Interviewer: The starting design is a nanobody against the acyl-coenzyme A thioesterase THEM4 from Echinimonadaceae.

Target: MLQIQHASSQEVCPSDIHPNCFACSTDNPIGLGLRFIPIAPRKVQATFYTRALFQGYSNRLHGGIISTLLDAAMTHCLFSQGVEALTAELKVRFLEPVELDKRVLLEAELISKRKGIYTLEAQITLEQKRLALATAKFLCPK

Starting nanobody: QVQLQESGGGLVQAGGSLRLSCAASGNTSSINFIGWYRQAPGKEREFVAAITRKGRTYYADSVKGRFTISRDNAKNTVYLQMNSLKPEDTAVYYCASGAGDYWGQGTQVTVSS

The two are predicted to dock like this:
């Protein structure tokens, strides 16, 4: 009884919170189309091609898109755990410019879980160089 | 604690089929995710397929369309149906919980040409 679901096995975090997710849903015509794979039990990975449509400053991926990629990675890491929770806090650190027309790697990992609070980390890398980082706390919706 | 036990490995000719089982015991209410991973000699362990408690499935590109993962919650068992097997599928196959705290001991799959 480590993750108590009193009335049903899944009532800690409701499912289907992201039915038309901008980042990953194929049903969203302007979506990012991300596909995450659980490369390890607590870790997911996806690739993303930084198209010019996502430009912020000249030749740079928009900071809002960077934040969305990081949040989506952590959200899907929880999905791989059978957990659907909402982002309660997102902290992003922009280390290097993310250039356009590159294939970047997105990774997220579940760091800890305590009484319905999930702490995750994510990063964006290009050829093993870290471009952006995030940490986040997720909570089950009421 | 949770224990995971793989079974169903063996020797099979290319084009053949095997079904792997991952039986969970112990505090199984804590298992939200079961994944299959494999390791061939001299290679890093790689993801194969996974299923969540809610039935969402994931597949590596190399096995999509050939392997099917399923779950029997009443038996606390996850199955990996492996069809159209290739010599490249030869590996030790492990099941693991989503938290990474629990791994099975592995079952050998050998696909001869």
């Amino acid at each position: 009884m480590l993750q108590i679901q009193h009335a049903s096995s899944q009532e800690v975090c409701p499912s289907d919170i992201h039915p038309n997710c901008f980042a990953c849903s194929t049903d969203n015509p302007i979506g990012l189309g991300l596909r995450f794979i659980p490369i390890a039990p607590r870790k997911v990975q996806a690739t993303f091609y930084t198209r010019a449509l996502f430009q912020g400053y000249s030749n740079r991926l928009h900071g809002g898109i960077i934040s969305t990629l990081l949040d989506a990675a952590m959200t899907h890491c929880l999905f791989s755990q059978g957990v659907e929770a909402l982002t309660a806090e997102l902290k992003v650190r922009f280390l290097e410019p993310v250039e356009l027309d590159k294939r970047v790697l997105l990774e997220a990992e579940l760091i800890s879980k305590r009484k319905g609070i999930y702490t995750l980390e994510a990063q964006i890398t290009l050829e093993q160089k870290r471009l952006a980082l995030a940490t986040a706390k997720f909570l089950c919706p009421k | 604690q949770v224990q995971l036990q793989e079974s169903g490995g063996g020797l099979v000719q290319a084009g053949g089929s095997l079904r792997l089982s991952c039986a969970a015991s112990g505090n199984t209410s804590s298992i939200n995710f079961i994944g299959w991973y494999r390791q061939a000699p001299g290679k890093e362990r790689e993801f194969v397929a996974a299923i969540t408690r809610k039935g969402r499935t994931y597949y590596a590109d190399s096995v999509k369309g050939r392997f099917t993962i399923s779950r029997d919650n009443a038996k606390n068992t996850v199955y990996l149906q492996m069809n159209s097997l290739k010599p490249e599928d030869t590996a030790v196959y492990y099941c693991a919980s989503g938290a990474g705290d629990y791994w099975g001991q592995g079952t050998q799959v050998t696909v001869s040409s």

How does it sit?

Designer: All structures and outcomes here are computed, not measured. Numbering runs sequentially along each chain. The nanobody's framework covers the target's Ile37 to Pro41: Tyr37 hydrogen-bonds to the backbone of target Pro38, while Phe47 and Trp103 pack alongside. The binder's Phe33 and Tyr58 also rest on that proline. CDR1 reaches a target helix at Ser80 and Gln81, and CDR3 hydrogen-bonds to target Gln81 and Arg42, with binder Asp101 forming a salt bridge to the arginine.

Interviewer: Each variant edits the parent, the best binder so far. Would you expect p.Gly100Lys, in CDR3, to destabilise the complex?

Designer: No, the complex is likely stabilised, and this becomes the parent. Glycine grazes target Pro41 and Arg42, and lysine only grazes Arg42. Binder Tyr37 gains a hydrogen bond to the backbone of target Ala40, so the benefit may be indirect.

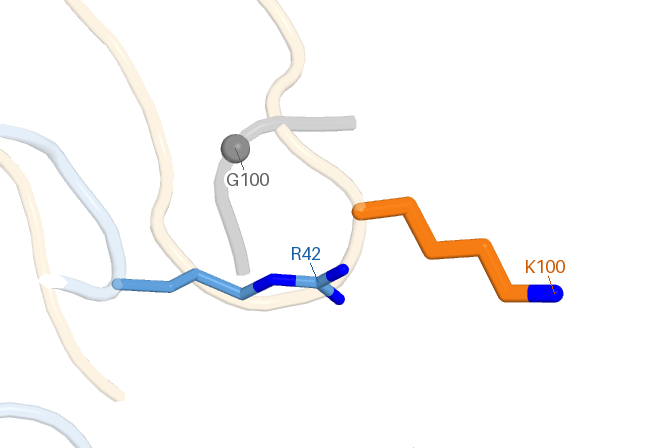
The p.Gly100Lys edit near target Arg42, with the old binder laid onto the new pose; old side chains are gray, new ones orange and target residues blue. These views use one predicted model apiece and draw its polar contacts as dashes; the text follows the consensus of the predictions, so the two can differ.

Interviewer: Does p.Gly98Asp, in the same loop, make a better or a worse binder?

Designer: A better one, by prediction, and it is carried forward. Glycine only brushes target Pro41, Arg42 and Gln81. Aspartate packs against Gln81, forms a salt bridge with target Lys113 and hydrogen-bonds through its backbone to Arg42. An acid plausibly suits these basic neighbours, though the pose shifts and binder Lys54 loses a salt bridge to target Glu84.

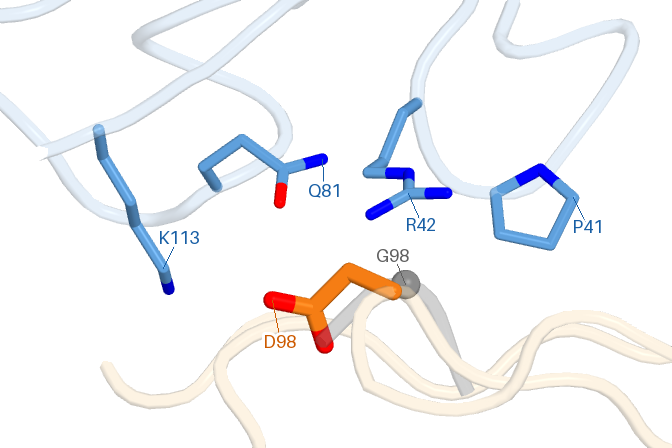
The p.Gly98Asp edit with target Pro41, Arg42, Gln81 and Lys113.

Interviewer: Is the CDR3 variant p.Ala99Phe stronger or weaker than the parent?

Designer: It is predicted to be far weaker, so the parent stays. Alanine has no lasting target contact, and with phenylalanine no reliable pose emerges. The bulky ring may disturb the loop.

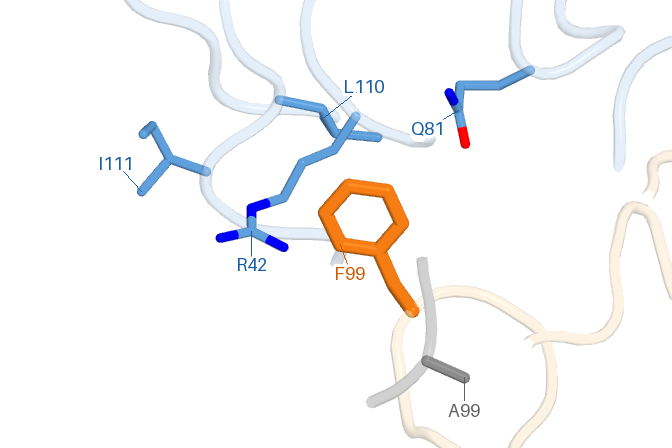
The p.Ala99Phe edit with target Arg42, Gln81, Leu110 and Ile111.

Interviewer: Would p.Ile51Asp, in CDR2, destabilise the complex?

Designer: No, it likely stabilises it, giving a new parent. Neither isoleucine nor aspartate holds a steady contact with the target. The pose moves, but contacts at this position don't explain the gain.

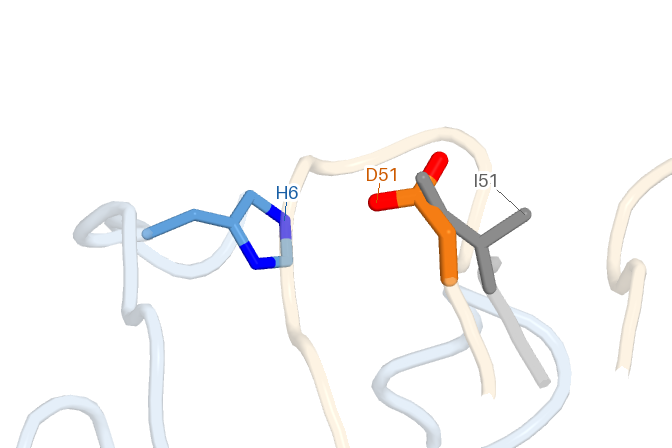
The p.Ile51Asp edit with target His6.

Interviewer: On this parent, does p.Ala99Phe make the binder better or worse?

Designer: Worse, in the prediction, and it is dropped. Neither side chain engages the target consistently, and new packing of binder Trp103 on target Pro41 doesn't compensate. On both parents, the ring seems to add bulk without finding a partner.

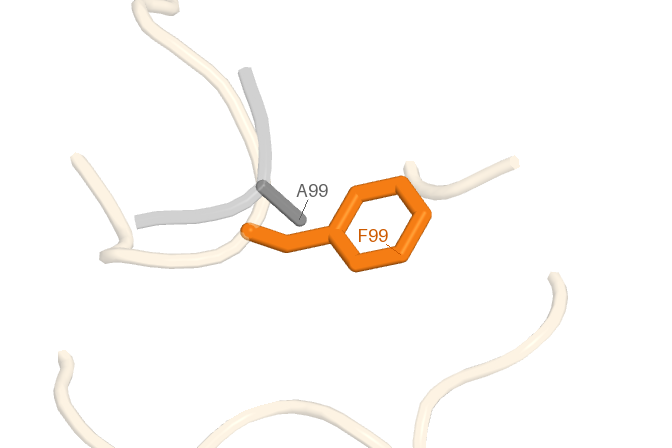
The p.Ala99Phe edit, with no target residue close enough to draw.

Interviewer: Which describes p.Ser97Pro in CDR3, stronger or weaker?

Designer: Much weaker, as modelled, so serine stays. It lightly touches target Pro41, whereas the proline variant has no dependable pose. Proline restricts the backbone and removes its amide hydrogen, which this loop may not tolerate.

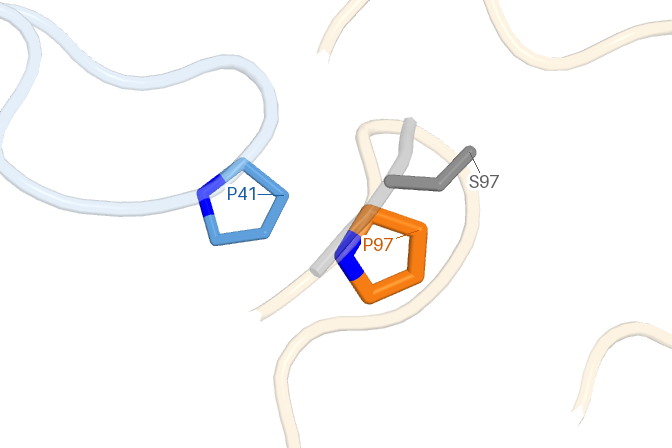
The p.Ser97Pro edit with target Pro41.

Interviewer: Do you expect p.Thr57Tyr, in CDR2, to destabilise the complex?

Designer: No, stability likely stays about the same, and the parent is retained. Threonine skims target Gln10 and Glu11, tyrosine finds no regular partner, and binder Phe47 loses its packing on target Ile37. This position appears peripheral.

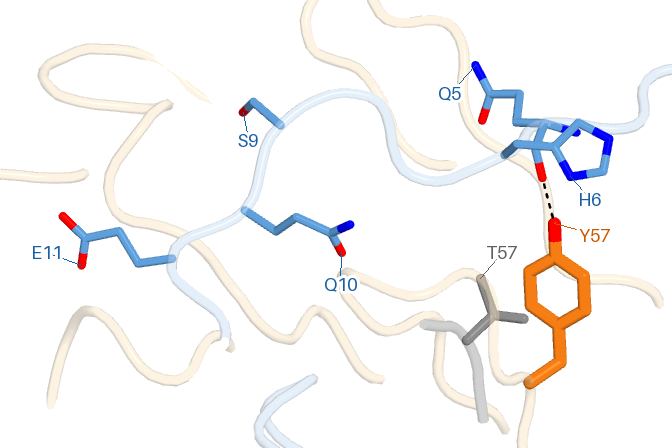
The p.Thr57Tyr edit with target Gln5, His6, Ser9, Gln10 and Glu11.

Interviewer: How would you assess p.Ser97Trp, better or worse?

Designer: The prediction is far worse, and it is set aside. Tryptophan loses serine's light touch on target Pro41, and the pose shifts. Binder Lys54 and Trp103 gain packing on target Val12 and Pro41 respectively, but binder Asn32 comes off target Gln81 and Ala96 off Pro41. The large ring may not fit without displacing its neighbours.

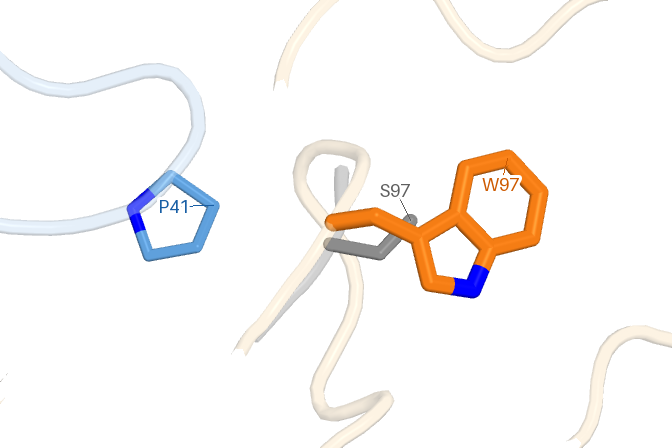
The p.Ser97Trp edit with target Pro41.

Interviewer: Is p.Tyr58Ser, in CDR2, stronger or weaker than the parent?

Designer: Far weaker, by prediction, so tyrosine remains. It packs on target Pro38 and Ser80 and hydrogen-bonds to the Ser80 backbone; serine keeps none of that. The pose shifts, and binder Thr52, Lys54 and Arg56 lose target Ser80, Gly82 and Phe79 respectively, despite added packing by binder Asp98 and Trp103. I infer that tyrosine anchors CDR2 against the helix.

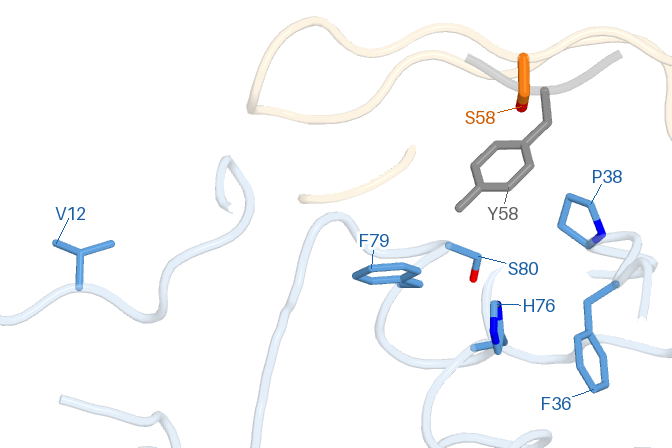
The p.Tyr58Ser edit with target residues including Pro38, His76, Phe79 and Ser80.

Interviewer: Would p.Ser97Asp destabilise the complex?

Designer: Yes, likely by a large margin, and it isn't kept. Serine's slight contact with target Pro41 gives way to no trustworthy pose. With proline, tryptophan and aspartate all faring badly, the site seems to need something small, uncharged and easy on the backbone.

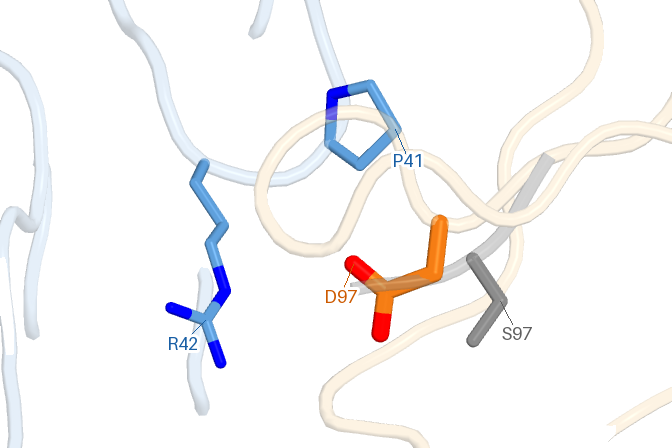
The p.Ser97Asp edit near target Pro41 and Arg42, with the variant laid onto the earlier design's pose.

Interviewer: Does p.Ala96Met, at the base of CDR3, make a better or a worse binder?

Designer: A much worse one, as computed, so alanine stays. Both residues pack on target Pro41, so the contacts don't account for it. Crowding by the longer side chain is a possibility.

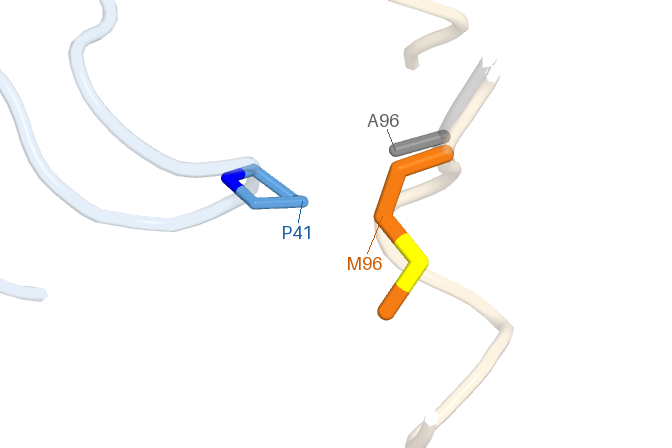
The p.Ala96Met edit with target Pro41.

Interviewer: Is the CDR1 variant p.Phe33His stronger or weaker?

Designer: It is expected to be weaker, and the parent stands. Phenylalanine packs on target Pro38, Pro41 and Ser80. Histidine keeps both prolines but trades the Ser80 packing for a hydrogen bond to that residue's backbone. A nonpolar ring probably suits the prolines better, and the bond may not repay the cost of burying a polar group.

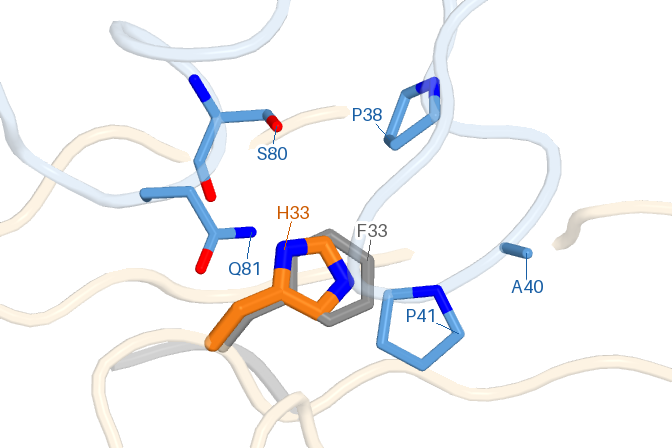
The p.Phe33His edit with target Pro38, Ala40, Pro41, Ser80 and Gln81.

Interviewer: Would you expect p.Asp98Pro to destabilise the complex?

Designer: Yes, it is likely destabilised severely, so aspartate stays. In this parent, Asp98's backbone hydrogen-bonds to target Arg42; with proline, no credible pose is found. Its rigid ring may prevent the loop shape that bond requires.

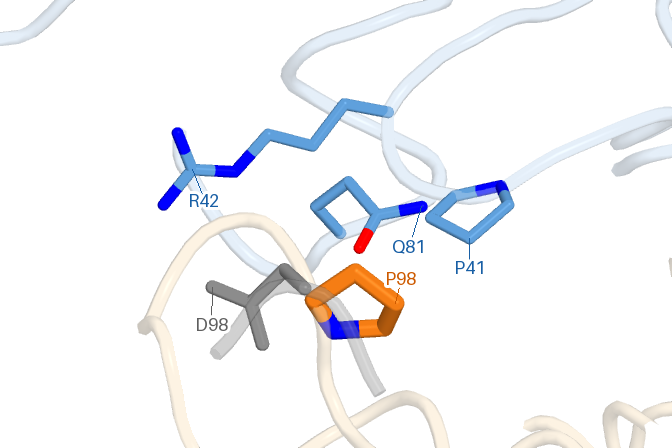
The p.Asp98Pro edit with target Pro41, Arg42 and Gln81.

Interviewer: And p.Asp98Trp, better or worse?

Designer: Far worse, by prediction, and it is discarded. Tryptophan keeps the backbone bond, packs on target Arg42, Gln81 and Leu110, and hydrogen-bonds to Gln81. Binder Trp103 also gains target Pro41. But the pose shifts: binder Asn32 leaves target Gln81, Lys54 leaves target Gly82, and Asp61 loses its salt bridge with target Arg35. The local gains seem to come at the wider interface's expense.

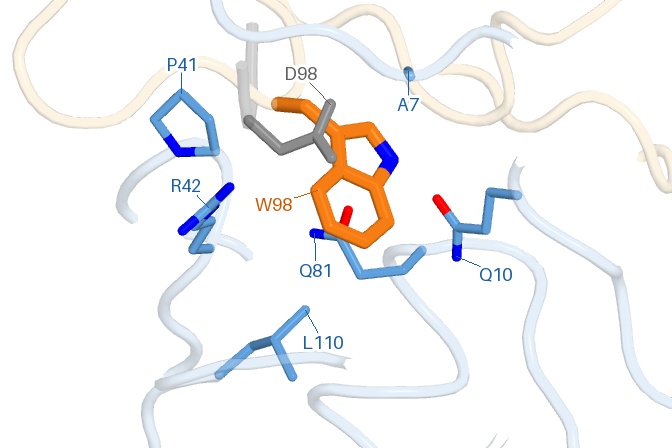
The p.Asp98Trp edit with target residues including Pro41, Arg42, Gln81 and Leu110.

Interviewer: Which fits p.Tyr58Arg, stronger or weaker than the parent?

Designer: Much weaker, as modelled, so it isn't adopted. Tyrosine's packing on target Pro38 and Ser80 and its hydrogen bond give way to no settled pose. Arginine has length and serine has a hydroxyl, but neither has the aromatic ring, which suggests the ring matters.

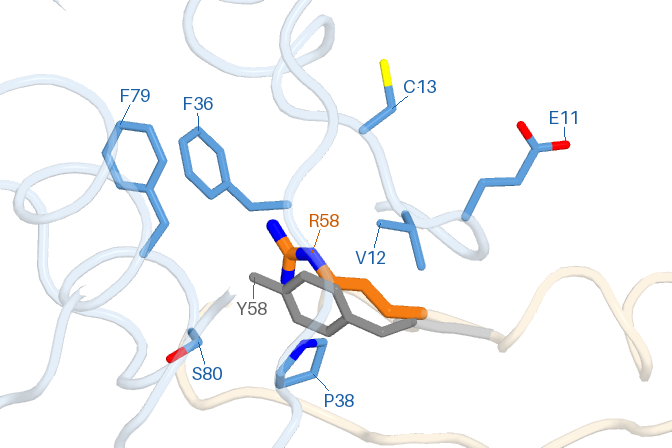
The p.Tyr58Arg edit near target Phe36, Pro38, Phe79 and Ser80, with the variant laid onto the earlier design's pose.

Interviewer: Would p.Lys54Arg, in CDR2, destabilise the complex?

Designer: No, stability is likely about the same, and the parent stays. Both residues pack on target Gly82, and arginine adds a hydrogen bond to its backbone. The pose shifts, and binder Lys64 no longer sits near the like charge of target Arg35, yet these apparent advantages bring no clear gain.

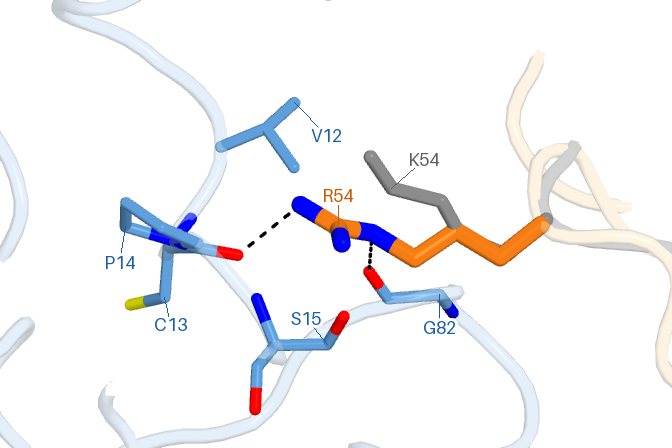
The p.Lys54Arg edit near target Pro14, Ser15 and Gly82, with the old binder laid onto the new pose.

Interviewer: Which design is best overall?

Designer: The one combining p.Gly100Lys, p.Gly98Asp and p.Ile51Asp. It is predicted to bind far better than the start, with moderate confidence in its interface.

Final nanobody: QVQLQESGGGLVQAGGSLRLSCAASGNTSSINFIGWYRQAPGKEREFVAADTRKGRTYYADSVKGRFTISRDNAKNTVYLQMNSLKPEDTAVYYCASDAKDYWGQGTQVTVSS

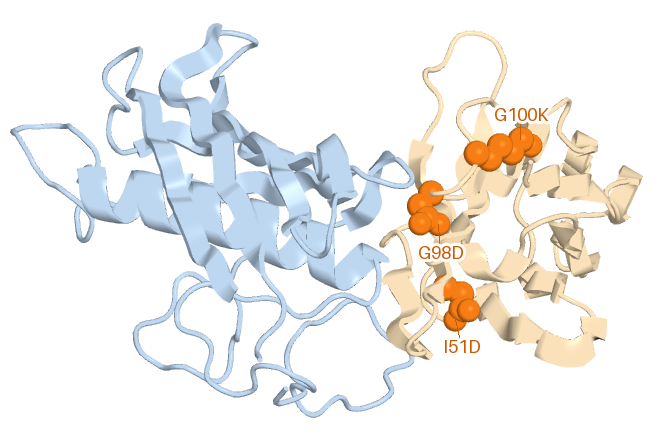
The whole final complex, with the target pale blue, the binder pale orange and side chains that differ from the start as orange spheres.

Interviewer: What does this target want from a binder?

Designer: The predictions favor aromatic cover over the target's Pro38, Pro41 and Ser80. On the binder, that means nonpolar Phe33 and Tyr58, whose ring packs while it also hydrogen-bonds to the helix backbone. Framework Tyr37 and Phe47 line the target's strand, although neither is tested by an edit.

In CDR3, they favor small residues at 96, 97 and 99, aspartate at 98 with its backbone bonded to target Arg42, and lysine over glycine at 100. Asp98's salt bridge to target Lys113 is absent from the final model, so it may not be the reason aspartate helps. Binder Asp51 is favored without a clear structural explanation, while 54 and 57 tolerate the replacements tried.

The predictions argue against bulk at 96 through 99, proline at 97 or 98, an acid at 97, and giving up Phe33 or Tyr58. They also discourage chasing an extra contact when it pulls the rest of the binder out of place.